Q: What are we starting from?

A: The target is an Arm DNA-binding domain-containing protein from Flavobacteriaceae, possibly just one domain of it: MNKHKIRVLFVIALNRIKKNNQAPIYCRITYNKKRKKFSTGIFINPDDWNSKQQIAKPPNKYKNLNTQLSLISQKINEAFLMLQILPNG

The binder is a nanobody, numbered sequentially along its chain: QVQLVESGGGLVQAGGSLRLSCAASGYTDNIILVGWFRQAPGKEREGVAAMDFIAGRTLYADSVKGRFTISRDKGKNTVYLQMDSLKPEDTATYYCAAFEIGVFSSEPYQWGQGTQVTVSS

Here is the predicted structure of the unmutated complex.
């Protein structure tokens, strides 16, 4: 049994904001007390990002962006879950 | 994005050893885990071993624990599966698969073509 859960957090890199007021969103993965950030390729105006709720607002403006983030998180969780249910399984 | 090439399969007697390689090319910085899978004729594909690229933890199916070892060579972008004490029931096509962040397609996993391992009794 794996004692450590995988955690996925989207973080805005304000130190990399572009002149058009778009900042990159990174995916920070925490697993087994280690963490690593990965590029999502997605950008957001930081004023529109709610870090506590992990969503871009307003939702009707950002439906596609929020769907992409949800899919990234879902696929990461599914990949790690699949490893834990190796068949013999 | 990444392409995977497996090698190292072959015919071996029971009790023997083989070392499989999974070489990755392309942009590898967004790979978060690599797994080895196998499929024997008439059976479902099953997971054998995996390594995450966050903490470096390895996982093994119970049927191979203690016999198989997954490892990585960062300098060559290669993941290995050392298979020792092979049994006829290990006979299968072996595949590696990489899971990448940021790939938005119906197939986010990149799979190799597979390499045949045949263990004679």
């Amino acid at each position: 049994m794996n004692k450590h859960k995988i955690r996925v957090l989207f973080v805005i890199a304000l130190n990399r904001i572009k002149k058009n007021n778009q900042a990159p969103i990174y995916c920070r993965i925490t697993y087994n007390k280690k963490r690593k950030k990965f590029s999502t390729g997605i950008f957001i105006n930081p004023d529109d990002w709610n870090s506590k709720q992990q969503i871009a607002k307003p939702p009707n403006k950002y439906k596609n962006l929020n769907t992409q983030l949800s899919l990234i998180s879902q696929k990461i969780n599914e990949a790690f879950l699949m490893l834990q249910i190796l068949p013999n399984g | 994005q990444v392409q995977l090439v497996e090698s190292g399969g072959g015919l071996v007697q029971a009790g023997g050893s083989l070392r499989l390689s999974c070489a990755a090319s392309g942009y590898t910085d967004n790979i978060i885990l690599v797994g080895w899978f196998r499929q024997a004729p008439g059976k479902e594909r099953e997971g054998v071993a995996a390594m995450d690229f966050i903490a470096g933890r390895t996982l093994y199916a119970d049927s191979v624990k203690g016999r198989f070892t997954i490892s990585r060579d960062k300098g060559k972008n290669t993941v290995y599966l050392q298979m020792d004490s092979l049994k006829p029931e290990d006979t299968a096509t072996y595949y590696c698969a990489a899971f990448e962040i940021g790939v938005f397609s119906s197939e986010p996993y990149q799979w190799g073509q597979g390499t045949q391992v045949t263990v004679s009794s």

Every structure and outcome here is computed, with nothing measured in a lab.

Q: Where does the nanobody sit?

A: Across the target's strands, around Ile29, Tyr31 and Phe38, and a helical face from Gln68 to Leu83. CDR1 and CDR2 touch both, while CDR3 lies mostly along the helix.

Q: The first candidate is Arg57→Lys in CDR2, where arginine rests against target Asn32. How does recognition change?

A: Predicted recognition is about the same. Lysine keeps the charge and only grazes target His4 and Asn32, suggesting little depends on this contact.

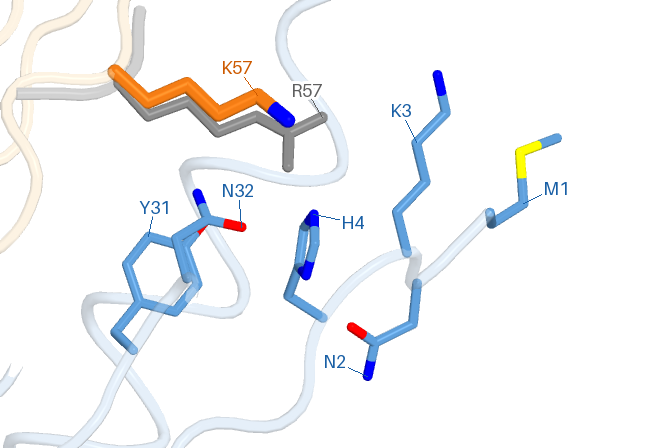
Arg57→Lys near target His4, Tyr31 and Asn32, with the old side chain gray, the new one orange and target residues blue. Each close-up shows one of several predicted models, with close polar atoms joined by dashes; some don't hold up in repeat predictions, and the text doesn't count them.

Q: In CDR1, Asp29 brushes target Phe38, and Leu33 packs against target Ala79, Phe80 and Leu83. Is Asp29→Gln/Leu33→Pro a better binder?

A: No, it is predicted to be far poorer, with no reliable placement on the target. Proline may distort the loop, but either replacement could be responsible.

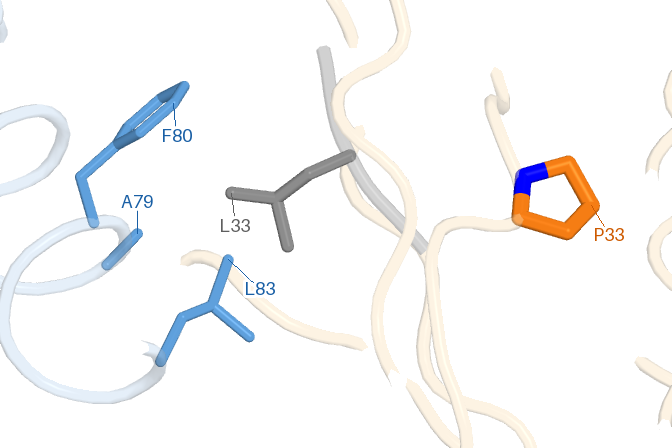
Leu33→Pro, overlaid on the parent's pose, beside target Ala79, Phe80 and Leu83.

Q: Pro108 in CDR3 hardly reaches target Lys75. Does binding rise with Pro108→Leu?

A: Yes, predicted binding rises, and this becomes the parent. Leucine lies against target Lys75, Glu78 and Ala79, probably covering the alanine and the nonpolar stems of the charged residues.

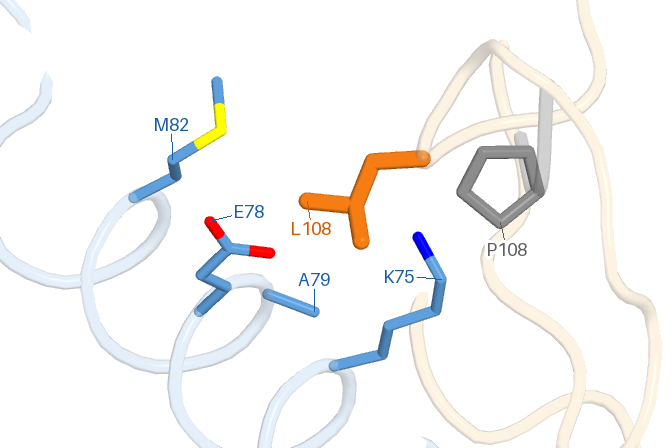
Pro108→Leu, with the old binder overlaid on the new pose, beside target Lys75, Glu78, Ala79 and Met82.

Q: Ile31 in CDR1 grazes target Phe38, and Ser105 in CDR3 grazes target Lys75. Up, down or flat for Ile31→Arg/Ser105→His?

A: Sharply down in the prediction, with no dependable pose. Such light contacts don't explain the loss, though added bulk or charge might.

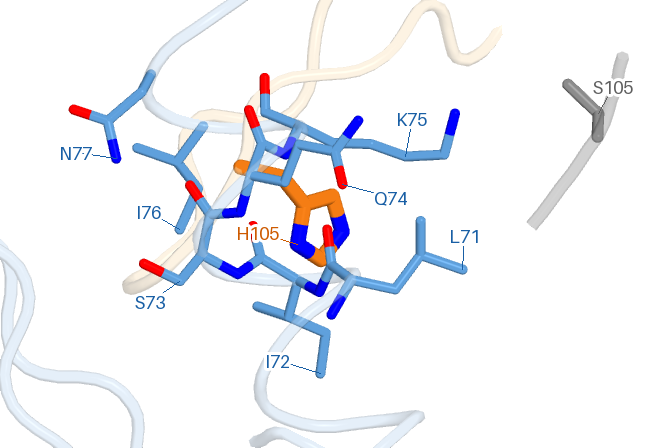
Ser105→His, overlaid on the parent's pose, near target residues Leu71 to Asn77.

Q: In CDR2, Phe53 makes a backbone hydrogen bond to target Lys36, and Leu59 contacts target Leu83. What does Phe53→Val/Leu59→Ile do to recognition?

A: Modelled recognition hardly changes, so the parent stays. Val53 meets target Phe38 as binder Asn30 stops packing there, and Ile59 touches target Leu83 and Leu86. Gains and losses may cancel.

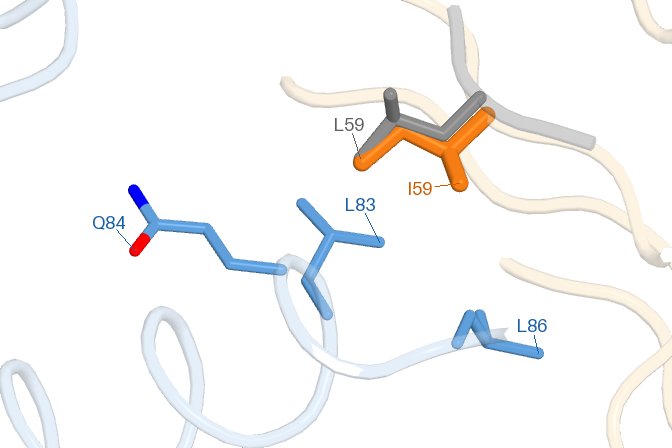
Leu59→Ile beside target Leu83, Gln84 and Leu86.

Q: Leu33 sits on target Ala79, Phe80 and Leu83, and Leu108 on target Lys75, Glu78 and Ala79. Does Leu33→His/Leu108→Lys make a better binder?

A: No, a poorer one is predicted. His33 keeps those neighbours and hydrogen-bonds to the backbone of target Ala79, but Lys108 finds no lasting contact. Lost hydrophobic cover is a plausible cause, at either position.

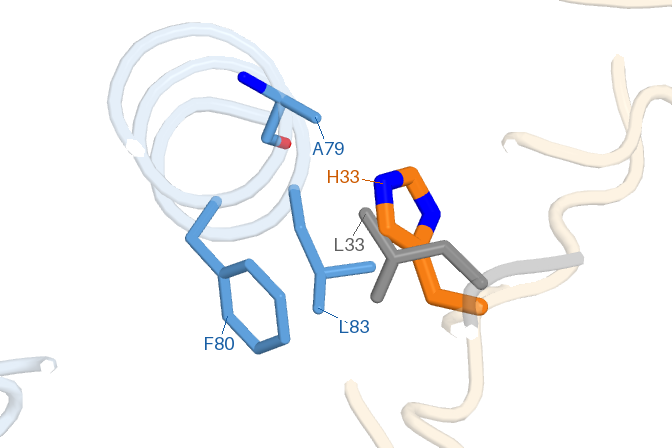
Leu33→His against target Ala79, Phe80 and Leu83.

Q: In CDR2, Ile54 nestles among target Ile29, Tyr31, Lys34 and Phe38, while Ala55 touches target Asn32 and Lys34. Does binding rise with Ile54→Phe/Ala55→Arg?

A: No, computed binding falls steeply. Phe54 trades target Phe38 for Lys36 and Phe80, and Arg55 keeps only Asn32. Binder Asn30 loses its hydrogen bond to the backbone of target Ser39, and binder Ile32 leaves target Ile29 and Ile76. The larger side chains may push CDR1 out of place.

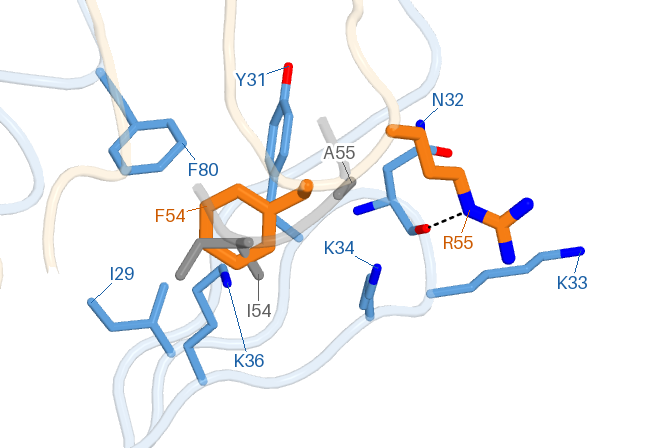
Ile54→Phe/Ala55→Arg among target Ile29, Tyr31, Asn32, Lys34, Lys36 and Phe80.

Q: Ile31 skims target Phe38, and Leu33 covers target Ala79, Phe80 and Leu83. Which way does Ile31→Leu/Leu33→Ser move binding?

A: Far down, by prediction. Leu31 still skims target Phe38, but Ser33 scarcely reaches target Leu83. A small polar residue probably leaves that hydrophobic patch uncovered, although the pairing prevents firm blame.

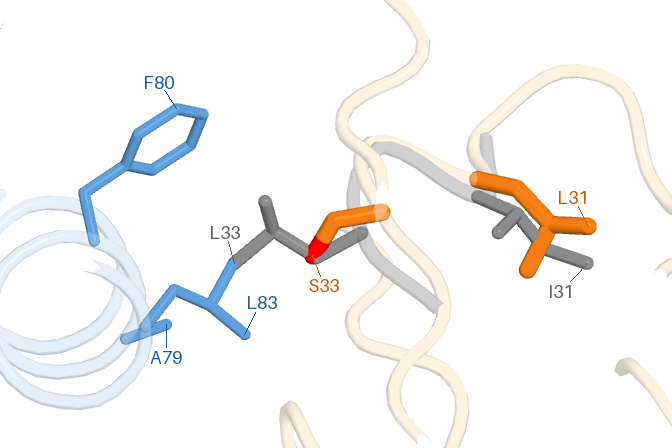
Ile31→Leu/Leu33→Ser, with target Ala79, Phe80 and Leu83.

Q: Ala50 in CDR2 touches target Leu83, and Phe99 in CDR3 lies on target Lys75, Ile76 and Ala79. How does Ala50→Phe/Phe99→Val alter recognition?

A: Predicted recognition improves, making this the parent. Phe50 spans target Leu83 and Leu86, and Val99 keeps Lys75 and Ala79. Binder Glu100 and Val103 gain backbone hydrogen bonds to target Lys75, though Leu33 loses target Phe80. The new ring may fill a gap while valine lets CDR3 settle, but neither is tested alone.

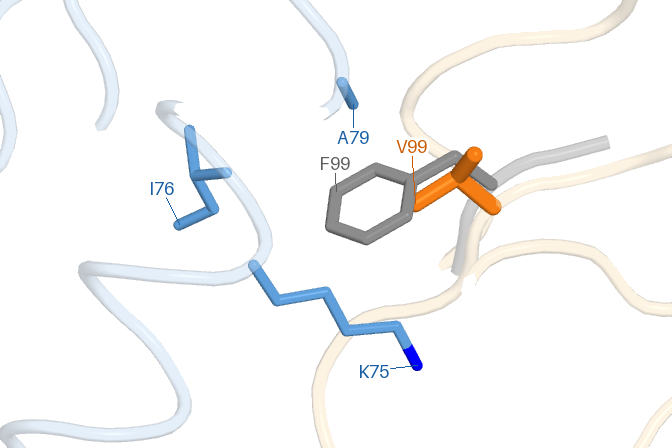
Phe99→Val beside target Lys75, Ile76 and Ala79.

Q: In CDR3, Val103 has that backbone bond to target Lys75, which Glu107 only brushes. Is Val103→Pro/Glu107→Lys a better binder?

A: No, they are predicted to be on par. Pro103 gives up the bond and grazes target Thr40 and Gln68, while Leu108 slips off target Lys75. Lys107 makes its own backbone bond to that lysine, perhaps compensating.

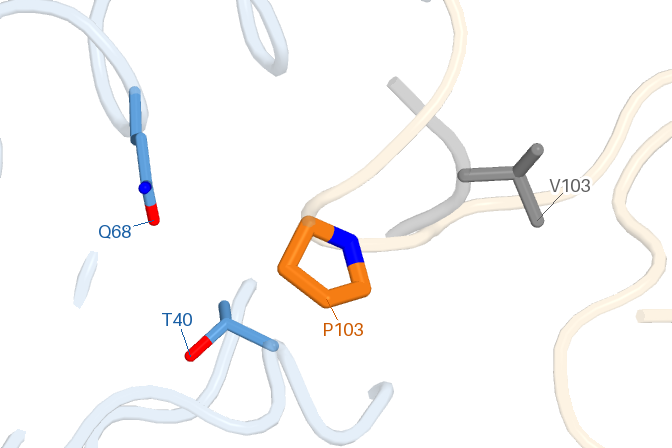
Val103→Pro, with the old binder overlaid on the new pose, near target Thr40 and Gln68.

Q: Asp52 in CDR2 rests on target Tyr31 and Phe80. Does Asp52→Glu raise binding?

A: No, predicted binding stays flat. Glutamate keeps both and reaches target Leu83, but a longer acid probably offers that nonpolar surface little.

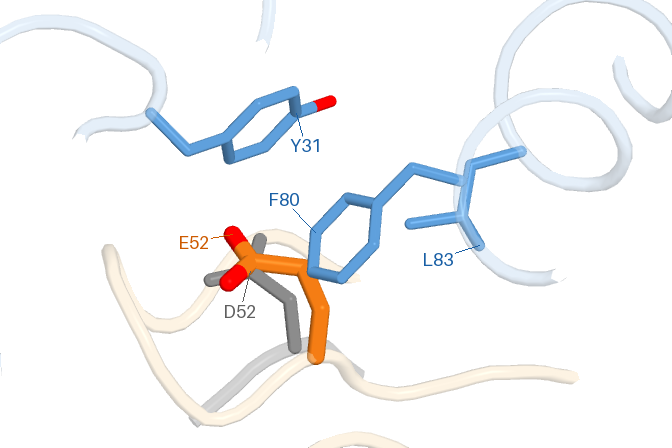
Asp52→Glu beside target Tyr31, Phe80 and Leu83.

Q: Phe53 has its backbone bond to target Lys36. Up, down or flat for Phe53→Glu?

A: Flat, as modelled. The bond survives, and since valine was also tolerated here, the side chain seems to matter little.

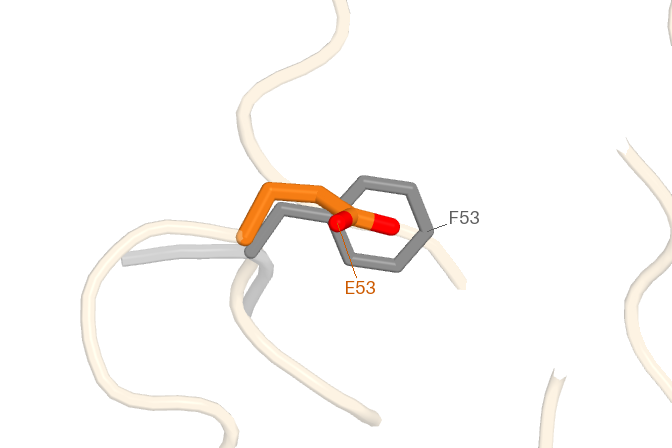
Phe53→Glu, with no target residue near enough to be drawn.

Q: In CDR3, Gly102 skims target Thr40, and Val103 bonds to target Lys75. How does Gly102→Ser/Val103→Pro affect recognition?

A: Computed recognition is essentially unchanged. Ser102 grazes target Ile72, and Pro103 settles against target Thr40, Ile42 and Gln68. The backbone bond to target Lys75 passes to binder Glu107, suggesting the loop has interchangeable ways to hold it.

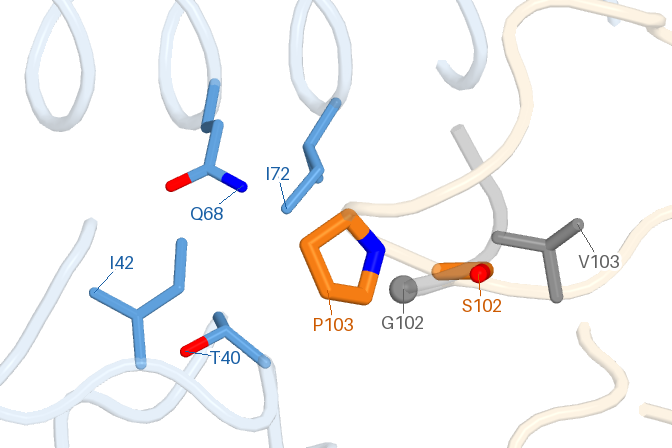
Gly102→Ser/Val103→Pro, with the old binder overlaid on the new pose, near target Thr40, Ile42, Gln68 and Ile72.

Q: In the current parent, Arg57 packs against and hydrogen-bonds to target His4 and Tyr31. Does Arg57→Lys give a better binder here?

A: No, the predictions put them level. Lysine drops those bonds and rests on target Asn32, so they apparently contribute little.

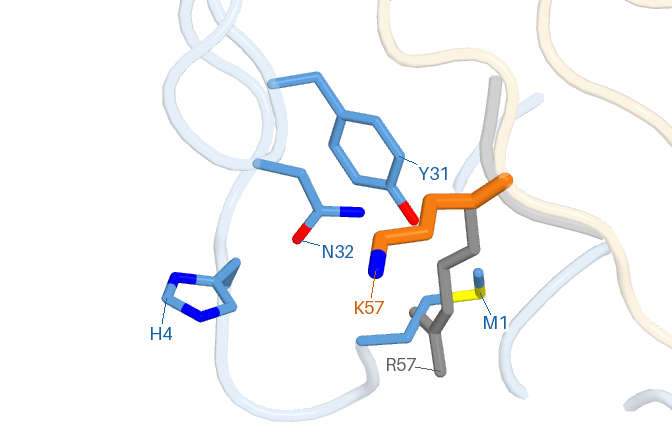
Arg57→Lys near target Met1, His4, Tyr31 and Asn32.

Q: Leu59 now contacts target Leu83 and Leu86, and Val99 contacts target Lys75 and Ala79. Does binding rise with Leu59→Val/Val99→Leu?

A: Yes, predicted binding rises greatly, and this becomes the parent. Val59 keeps both leucines, while Leu99 only lightly touches target Lys75, Ile76, Ala79 and Phe80. Binder Leu33 trades target Ala79 for Phe80, Phe104 gains target Ile42, and Ser105 replaces Glu100 in bonding to target Lys75. The loops may seat better overall, but the contacts don't explain so large a gain or say which replacement supplies it.

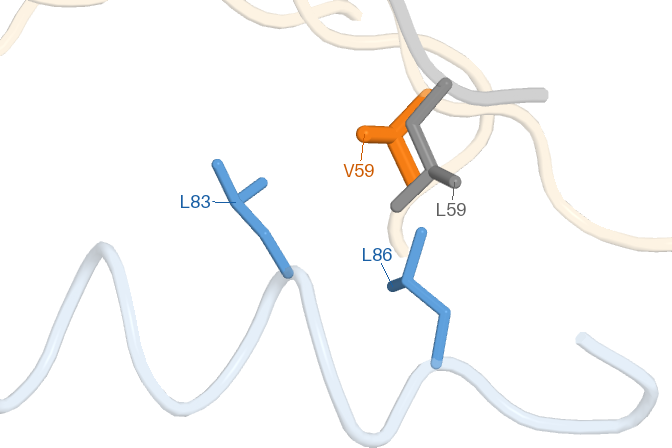
Leu59→Val beside target Leu83 and Leu86.

Q: Leu33 now lies against target Phe80 and Leu83. Up, down or flat for Leu33→Ile?

A: Steeply down in the prediction. Isoleucine keeps both and adds target Ala79, yet binder Ser105 and Glu107 lose their backbone bonds to target Lys75 as Glu100 regains one, and framework Asp62 leaves target Asn88. Branching nearer the backbone may shift the fit, so hydrophobicity alone seems insufficient.

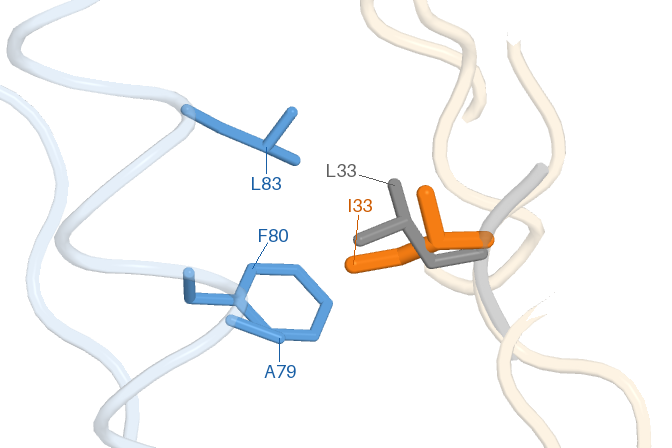
Leu33→Ile against target Ala79, Phe80 and Leu83.

Q: Which design comes out best?

A: The one carrying Ala50→Phe/Leu59→Val/Phe99→Leu/Pro108→Leu, with a confidently modelled interface and far better predicted binding than the start: QVQLVESGGGLVQAGGSLRLSCAASGYTDNIILVGWFRQAPGKEREGVAFMDFIAGRTVYADSVKGRFTISRDKGKNTVYLQMDSLKPEDTATYYCAALEIGVFSSELYQWGQGTQVTVSS

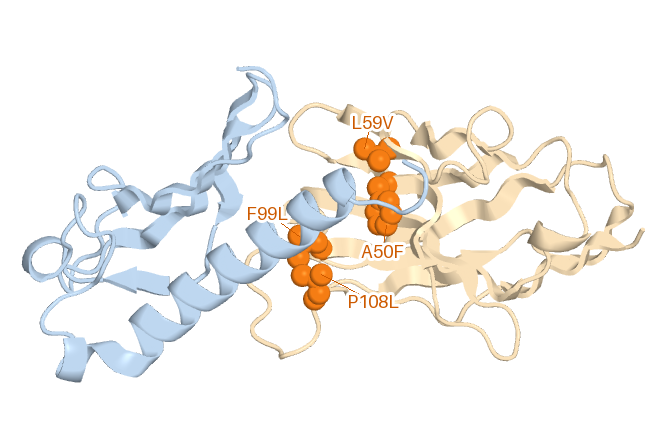
The final complex, with the target pale blue, the binder pale orange and side chains that differ from the start as orange spheres.

Q: What does this target want from a binder?

A: The predictions favor well-fitted hydrophobic side chains. On the helical face, that means binder Leu33 on target Phe80 and Leu83, Phe50 and Val59 on target Leu83 and Leu86, and Leu108 across target Lys75, Glu78 and Ala79. An aliphatic residue at binder position 99 is also favored, though it, Phe50 and Val59 arrive only in paired replacements.

Binder Ile32, Ile54 and Ile101 cover the region around target Phe38, and Phe104 covers target Ile42 and Ile72, though of these only Ile54 is varied. The CDR3 backbone hydrogen-bonds to target Lys75. Binder positions 52, 53, 57 and 103 tolerate the replacements tried.

The predictions argue against replacing Leu33, even with isoleucine. Less certainly, they disfavor enlarging binder positions 54 and 55 together, lysine at 108, and arginine at 31 combined with histidine at 105.